User: A tryptophan on one of the target's strands marks this site. The target is a replication factor-A carboxy-terminal domain protein from Medicago truncatula, and the binder is a 71-residue helical minibinder.

Target: MSIIMATVDQYVTDDGWWFLSCICHEQVVPDSPAYYCERCNKHVLMITPRFRITFHVTDNTGSATFLMHDSVAAEFFGIPCSKMLEFGENVGMSSYVPDELLNMVGKCYLFKVFSKVGAGCDGEKCYPISKINDDEELLGRFKRHNSVVIKLDTPSVSKYMSILEKLH

Starting binder: MEELIPPLTLAQLKQSAFLSKAHAGQVMAKIERNARTGGATREEQEKLRRTYDLLMSHHAQIRAAIERREQ

Backbone model:
């Protein structure tokens, strides 16, 4: 686990911000007239949209790709993916991106990320997000405590755990 | 094909119609993005278009099932 202060420079649009899942949480594929879950090896009746959001983030020394999974995104936005999709029904489906997602671009956050590269990024290393915080007071404390630019190297965990405890 | 349509409620069918069309929209956005950036091969673009057509056909089948339920 690493703690990184970084600015979201873009939302990565390649695979969208959501996917359709089986009750087992795996992505399903269309197999007319239904959907098929390869993990369950069966056609599925109930499909559920889930967040899967990829960001490019930057700091003073570089950039990285972070992955925000459904549970983190639902908590951060305060609504489930299915509800956020319902707004898209009125604005055109092919290009709809929620304002909640667009409003993150250009903003600085504290990220708690897994130090191991996660699956789901096509050909590029992607760090899954465990927690995200936009509290300006906590960001200010982080700046004062750590003037060193973080390249996803593990900082001293003891110095940042009090910040994370206040985030949660 | 005759047996694969589950006994979904009308509300579940309507949600599936919405989600299948939303899924097709994601595929079309990727087709359009690839066209702007030149980042995909012709074969990759053709595969995405076949996926789009499949999703739209699936959506139409769900809509037909809805219409039969509403008569």
């Amino acid at each position: 686990m690493s703690i990184i202060m970084a600015t979201v420079d873009q939302y990565v649009t390649d695979d969208g911000w959501w996917f359709l899942s089986c009750i087992c949480h795996e992505q399903v594929v269309p197999d007319s007239p239904a959907y098929y879950c390869e993990r369950c090896n069966k056609h599925v009746l109930m499909i559920t949209p889930r967040f899967r959001i990829t960001f490019h983030v930057t700091d003073n020394t570089g950039s990285a790709t972070f992955l925000m999974h459904d549970s983190v995104a639902a908590e951060f936005f305060g609504i489930p993916c299915s509800k956020m999709l319902e707004f898209g029904e009125n604005v055109g489906m092919s290009s709809y991106v929620p304002d909640e997602l667009l409003n993150m671009v250009g903003k600085c956050y504290l990220f708690k990320v897994f130090s191991k590269v996660g699956a789901g990024c096509d050909g590029e290393k992607c760090y899954p997000i465990s927690k995200i915080n936009d509290d300006e007071e906590l960001l200010g404390r982080f700046k004062r405590h750590n003037s060193v630019v973080i390249k996803l190297d593990t900082p001293s965990v003891s110095k940042y755990m009090s910040i994370l405890e206040k985030l949660h | 094909m005759e047996e694969l349509i589950p006994p979904l409620t009308l509300a579940q069918l309507k949600q599936s119609a919405f989600l299948s069309k939303a899924h097709a929209g994601q595929v079309m956005a990727k087709i359009e993005r690839n066209a702007r950036t030149g980042g995909a091969t012709r074969e990759e673009q053709e595969k995405l278009r076949r996926t789009y057509d499949l999703l739209m056909s699936h959506h139409a089948q769900i809509r037909a099932a809805i219409e039969r339920r509403e008569q």

Model: That is target Trp18. Every structure and change in binding discussed here is computed rather than measured. Each variant is built from and compared with the incumbent, the best design so far.

User: On binder helix 2, Gln26 rests against target Trp18 and hydrogen-bonds to its backbone, while Ala29 touches target Ser94. Does asparagine in place of Gln26, with phenylalanine in place of Ala29, weaken the interaction?

Model: Yes, it weakens the predicted interaction. Phe29 meets target Ser95, and Asn26 still touches Trp18 but loses the hydrogen bond. The shorter amide may lack the reach, though either substitution could be responsible.

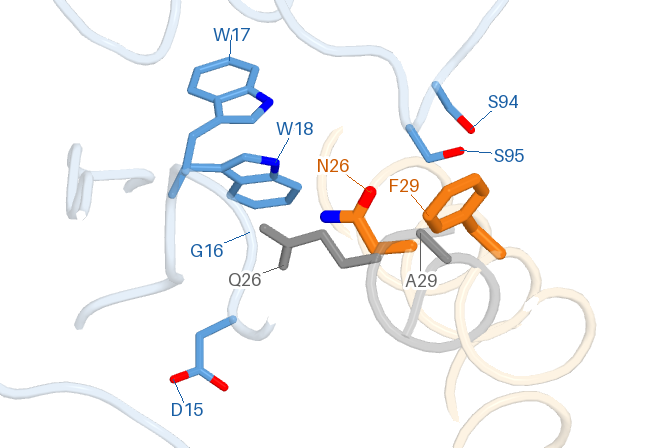
Asparagine in place of Gln26 and phenylalanine in place of Ala29 near target Trp18, Ser94 and Ser95, with old side chains gray, new ones orange and target residues blue. These views use one predicted model apiece and draw its polar contacts as dashes; the text follows the consensus of the predictions, so the two can differ.

User: On binder helix 3, His58 lies against target Pro33, Ala34 and Tyr35, hydrogen-bonding to the Pro33 backbone. What consequence does phenylalanine in place of His58 have?

Model: Essentially none is predicted, so the incumbent stays. Phe58 loses Pro33 but keeps Ala34 and Tyr35, suggesting that ring packing can make up for the hydrogen bond.

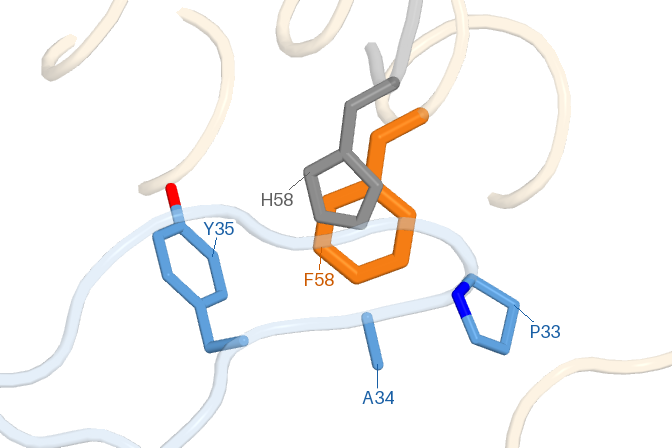
Phenylalanine in place of His58, beside target Pro33, Ala34 and Tyr35.

User: Binder Leu55, also on helix 3, touches target Pro30. With methionine in place of Leu55, what happens to binding?

Model: Predicted binding stays put, as does the incumbent. Met55, similarly hydrophobic, still covers Pro30. Binder His23 and His58 lose their hydrogen bonds to target Tyr35 and Pro33, so neither bond seems essential.

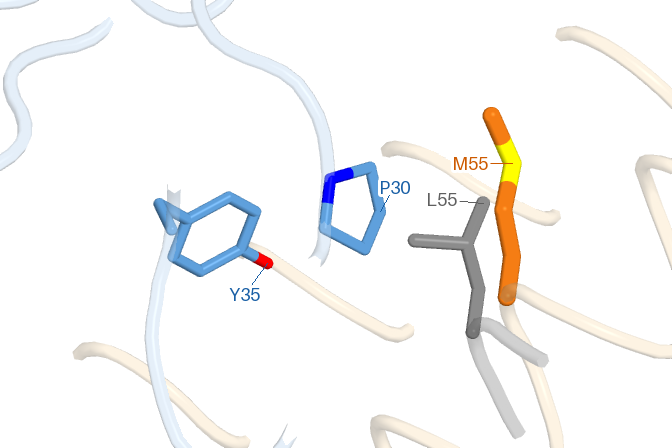
Methionine in place of Leu55, beside target Pro30 and Tyr35.

User: Binder Ile5, on helix 1, has no lasting target contact. Does phenylalanine in place of both Ile5 and Leu55 weaken the interaction?

Model: Yes, the modelled interaction is far weaker. Phe5 grazes target Pro33, and Phe55 meets target Pro30 and Tyr35, while binder His58 loses its packing against Pro33 and His23 its bond to Tyr35. A ring at 55 may crowd its neighbours, but its effect is not isolated.

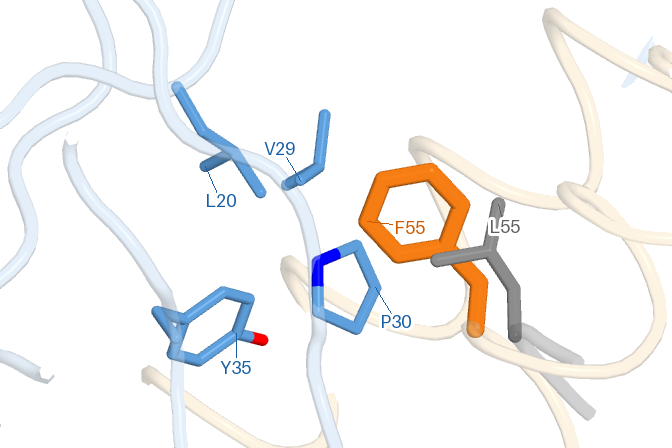
Phenylalanine in place of Leu55, near target Leu20, Pro30 and Tyr35.

User: Binder Phe18, on helix 2, nestles against target Leu85, Glu89 and Met93. What follows from lysine in place of Phe18?

Model: Predicted binding becomes weaker. Lys18 only brushes Glu89. Apparently a positive charge near that glutamate cannot replace the ring's hydrophobic packing.

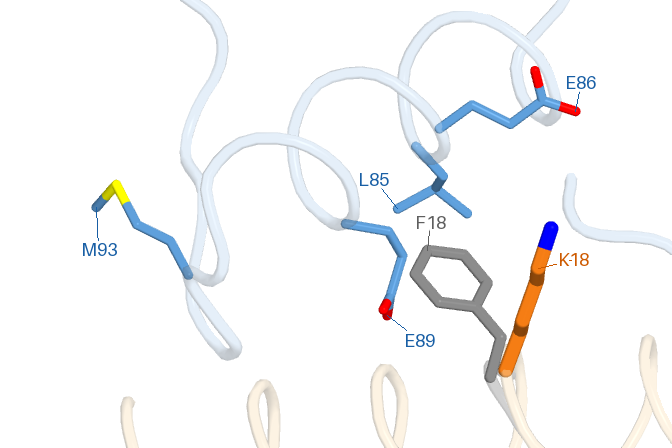
Lysine in place of Phe18, near target Leu85, Glu89 and Met93.

User: Binder Ala22, on helix 2, sits against target Trp18. Suppose there is tyrosine in place of Ala22 and tryptophan in place of Leu55. What happens?

Model: Computed binding decreases sharply. Tyr22 spreads across target Trp17, Trp18, Leu85 and Ser94 through Tyr96, and Trp55 reaches target Leu20, Pro30 and Tyr35. However, binder Leu19 loses target Ile47, and binder His23 loses Leu20 and Tyr35. The large rings probably gain their contacts by disturbing the existing fit.

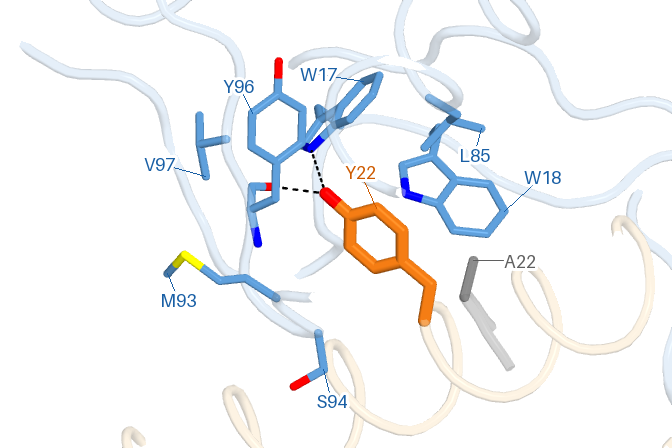
Tyrosine in place of Ala22, among target Trp17, Trp18, Leu85 and Tyr96.

User: Binder His23, on helix 2, touches target Leu20 as well as bonding to Tyr35. Does tryptophan in place of His23, with aspartate in place of Gln26, weaken the interaction?

Model: Yes, by a large predicted margin. Trp23 contacts target Leu20, Val28, Pro30 and Tyr35. Asp26 hydrogen-bonds to target Trp18 but gives up glutamine's packing and backbone bond, and binder Leu19 again loses target Ile47. Excess bulk at 23 and short reach at 26 could both contribute.

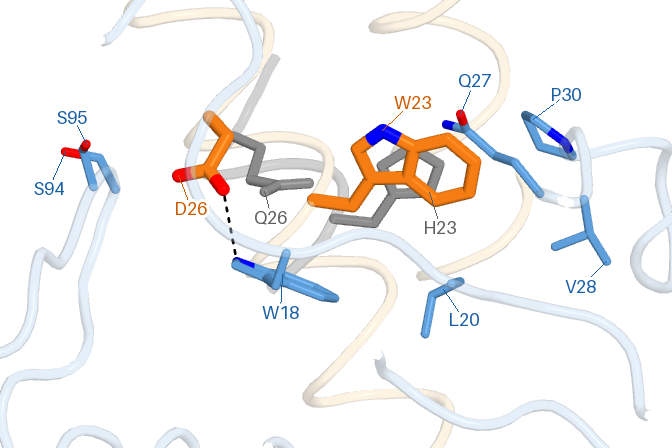
Tryptophan in place of His23 and aspartate in place of Gln26, near target Trp18, Leu20 and Pro30.

User: Binder Glu32, on helix 2, skims target Ser94. What consequence does tyrosine in place of Glu32 have, alongside glutamate in place of Gln26?

Model: Expected binding is about unchanged, and neither is kept. Tyr32 finds no steady partner. Glu26 stays against target Trp18 and trades the backbone bond for one to target Ser95, which may compensate.

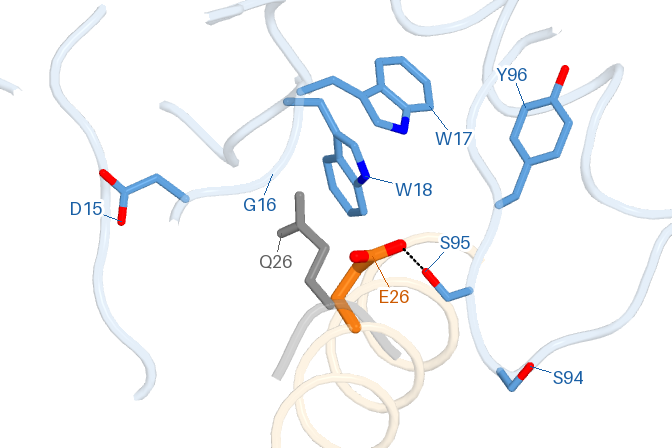
Glutamate in place of Gln26, near target Trp18 and Ser95.

User: Back at target Pro33 through Tyr35, what happens with tryptophan in place of binder His58?

Model: Predicted binding increases, and this variant becomes the incumbent. Trp58 retains the packing against those residues and adds target Pro30 and Asp31. The broad indole likely covers this proline-rich stretch better than histidine or phenylalanine can.

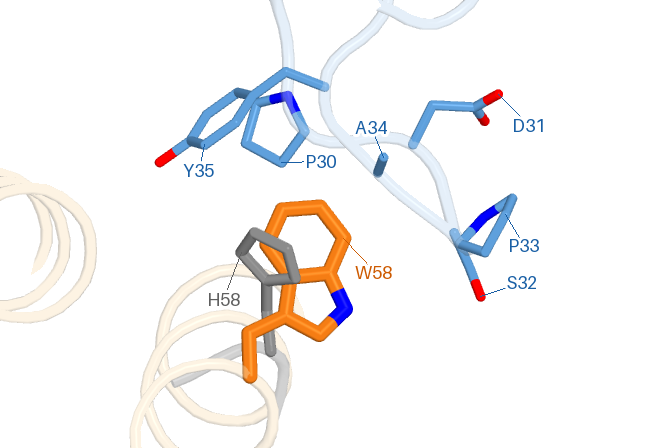
Tryptophan in place of His58, beside target Pro30 through Tyr35.

User: Binder Ala22 now touches target Trp18 and Val91, and binder Leu4, on helix 1, grazes target Pro33. Does isoleucine in place of Leu4, with leucine in place of Ala22, weaken the interaction?

Model: Yes, the prediction is for weaker binding. Ile4 makes no lasting contact. Leu22 adds target Leu85, but binder Phe18 loses Val91, and binder Met28 and Glu32 lose target Ser94. A larger residue at 22 may nudge helix 2 out of position.

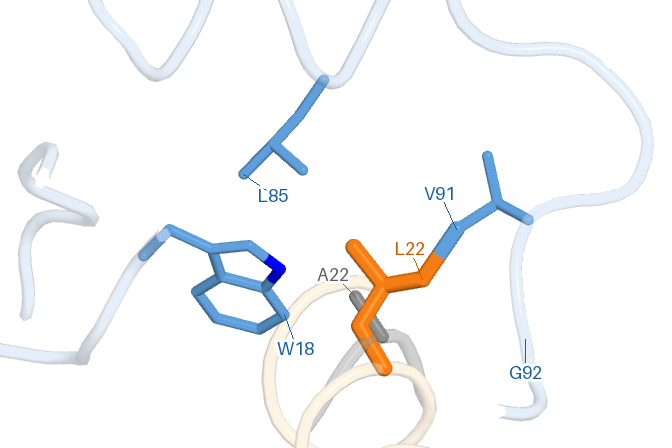
Leucine in place of Ala22, near target Trp18, Leu85 and Val91.

User: Binder Leu55 now touches target Pro30 and Tyr35. What results from methionine in place of Leu55 together with leucine in place of Ala22?

Model: Modelled binding becomes much weaker. Leu22 again reaches target Leu85, Met55 loses Tyr35, and binder Trp58 slips off target Pro30 and Asp31. Every variant enlarging Ala22 fares poorly, though always with another substitution. Methionine, tolerated beside His58, may also suit Trp58 less well.

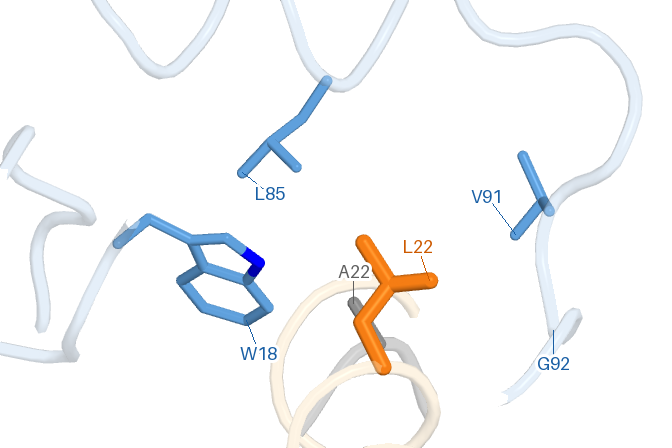
Leucine in place of Ala22, with target Trp18, Leu85, Val91 and Gly92.

User: Binder Leu54, on helix 3, leans on target Pro30. What happens with histidine in place of Leu54?

Model: Predicted binding holds about level, so leucine stays. His54 touches target Ser32 instead. Elsewhere, binder contacts gained with target Leu45 and Glu89 perhaps offset those lost with Val91 and Ser94.

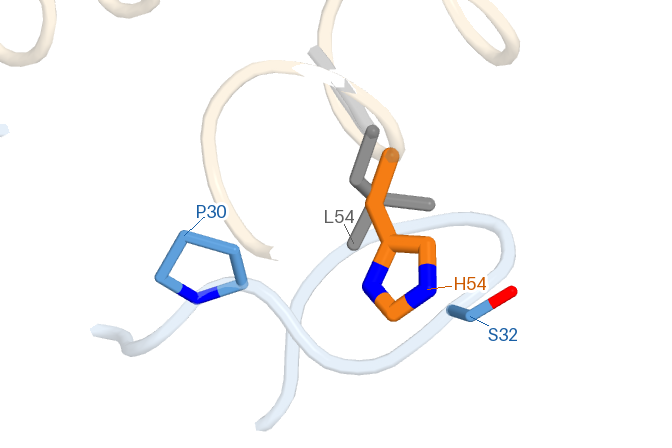
Histidine in place of Leu54, near target Pro30 and Ser32.

User: On binder helix 2, Gln15 brushes target Ile47, and Phe18 now rests on target Leu85, Glu86 and Val91. Does histidine in place of Gln15, with tyrosine in place of Phe18, weaken the interaction?

Model: Yes, the computed interaction weakens. His15 has no steady contact, and Tyr18 only skims Leu85. As with lysine, a polar group may fit this patch poorly, though His15 could share the blame.

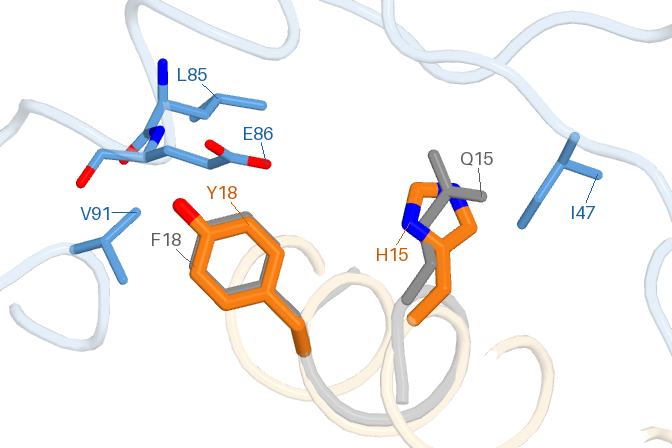
Tyrosine in place of Phe18 and histidine in place of Gln15, near target Ile47, Leu85 and Val91.

User: Binder Gln26 still bonds to the target Trp18 backbone. What consequence does tryptophan in place of Gln26 have?

Model: Predicted binding becomes far weaker. Trp26 leaves Trp18 for target Asp15 and Gly16, and binder Lys30 loses its salt bridge to Asp15. The rigid ring seems to sacrifice polar links without supplying new ones.

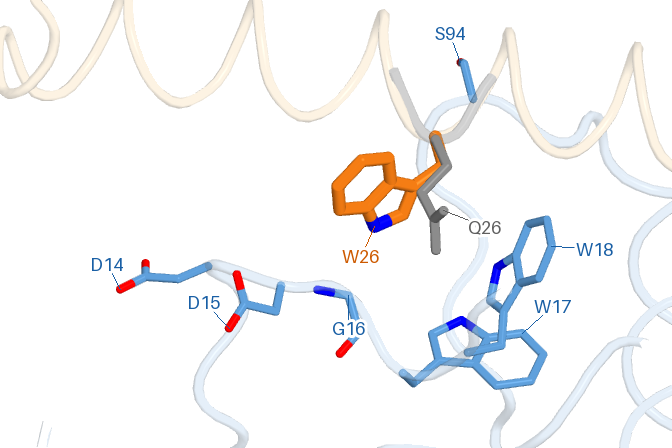
Tryptophan in place of Gln26, near target Asp15, Gly16 and Trp18.

User: Binder Ser20, on helix 2, lightly touches target Tyr35, while binder Glu44, on helix 3, has no steady contact. What happens with valine in place of Ser20 and glutamine in place of Glu44?

Model: Expected binding increases, and both join Trp58 in the incumbent. Val20 still only grazes Tyr35 and Gln44 remains unengaged, so the contacts do not explain the gain.

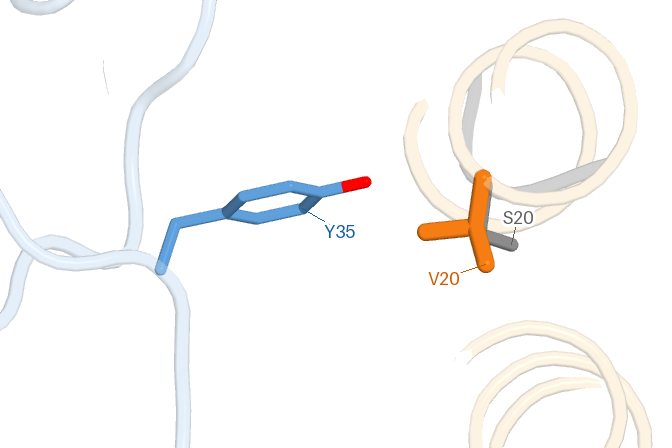
Valine in place of Ser20, beside target Tyr35.

User: Binder Leu54 now skims target Pro30 and Ser32, while Leu55 covers target Pro30 and Tyr35. Does tyrosine in place of Leu54, with serine in place of Leu55, weaken the interaction?

Model: Yes, the modelled interaction loosens. Tyr54 hydrogen-bonds to the target backbone at Pro33 and Ala34, and Ser55 to Tyr35. Yet binder positions 55 and 58 both lose Pro30, and binder Leu19 loses target Leu20. The new bonds probably fail to repay that hydrophobic packing.

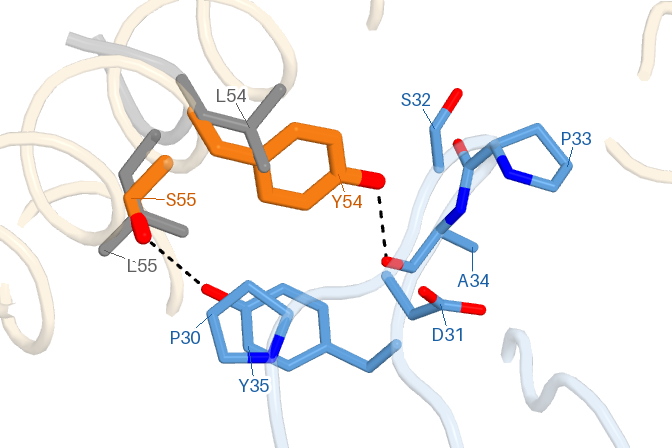
Tyrosine in place of Leu54 and serine in place of Leu55, beside target Pro30 through Tyr35.

User: Binder Pro6, on helix 1, has no lasting contact, and Gln26 keeps its hold on target Trp18. What follows from lysine in place of Pro6 and arginine in place of Gln26?

Model: Predicted binding becomes stronger, and both are carried forward. Arg26 preserves the Trp18 packing and backbone bond and adds a bond to the target Asp15 backbone, plausibly thanks to its length and multiple donors. Lys6 has no steady partner, but binder Met1 and Leu4 now reach target Leu45 and His43, so removing proline may let the amino terminus resettle. Binder Gln15 also bonds to the target Ile47 backbone, while binder Arr33 loses some contact with target Asp14. Neither substitution can take sole credit.

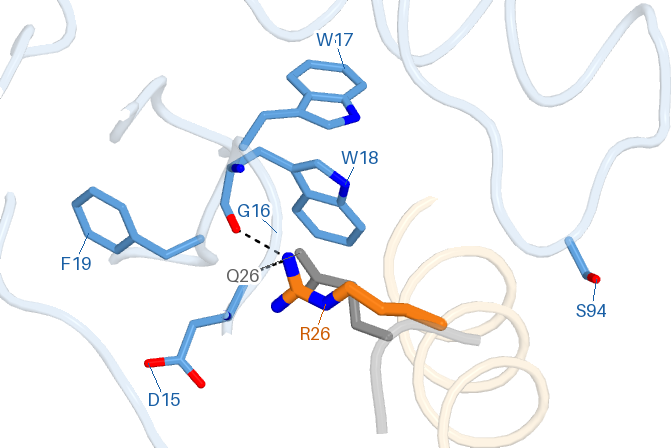
Arginine in place of Gln26, near target Asp15 and Trp18.

User: Which design is best overall?

Model: That variant, which carries Lys6, Val20, Arg26, Gln44 and Trp58. It is predicted to bind far better than the start, with a confidently modelled interface.

Final binder: MEELIKPLTLAQLKQSAFLVKAHAGRVMAKIERNARTGGATREQQEKLRRTYDLLMSWHAQIRAAIERREQ

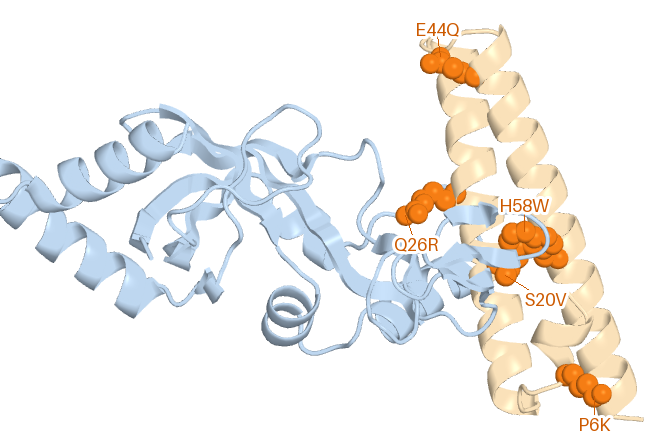
The final complex, with the target pale blue, the binder pale orange and side chains that differ from the start as orange spheres.

User: What does this target want from a binder?

Model: The predictions favor close hydrophobic packing supported by hydrogen bonds to the target backbone. On binder helix 2, that means Phe18 against target Leu85, Leu19 against target Leu20, Ile47 and Pro49, a small residue at 22 against target Trp18, and His23 beside target Tyr35. Binder position 26 suits a long, flexible polar side chain, such as arginine reaching the backbone of target Asp15 and Trp18. On helix 3, they favor Leu55 beside Trp58, which covers target Pro30 through Tyr35 and is the only gain traced to a single substitution.

They disfavor lysine at binder position 18 and tryptophan at 26. Less certainly, because the evidence comes from paired substitutions, they argue against tyrosine at 18, extra bulk at 22 or 23, short side chains at 26, and aromatics or serine at 55. Added contacts that displace the existing packing tend to lower predicted binding.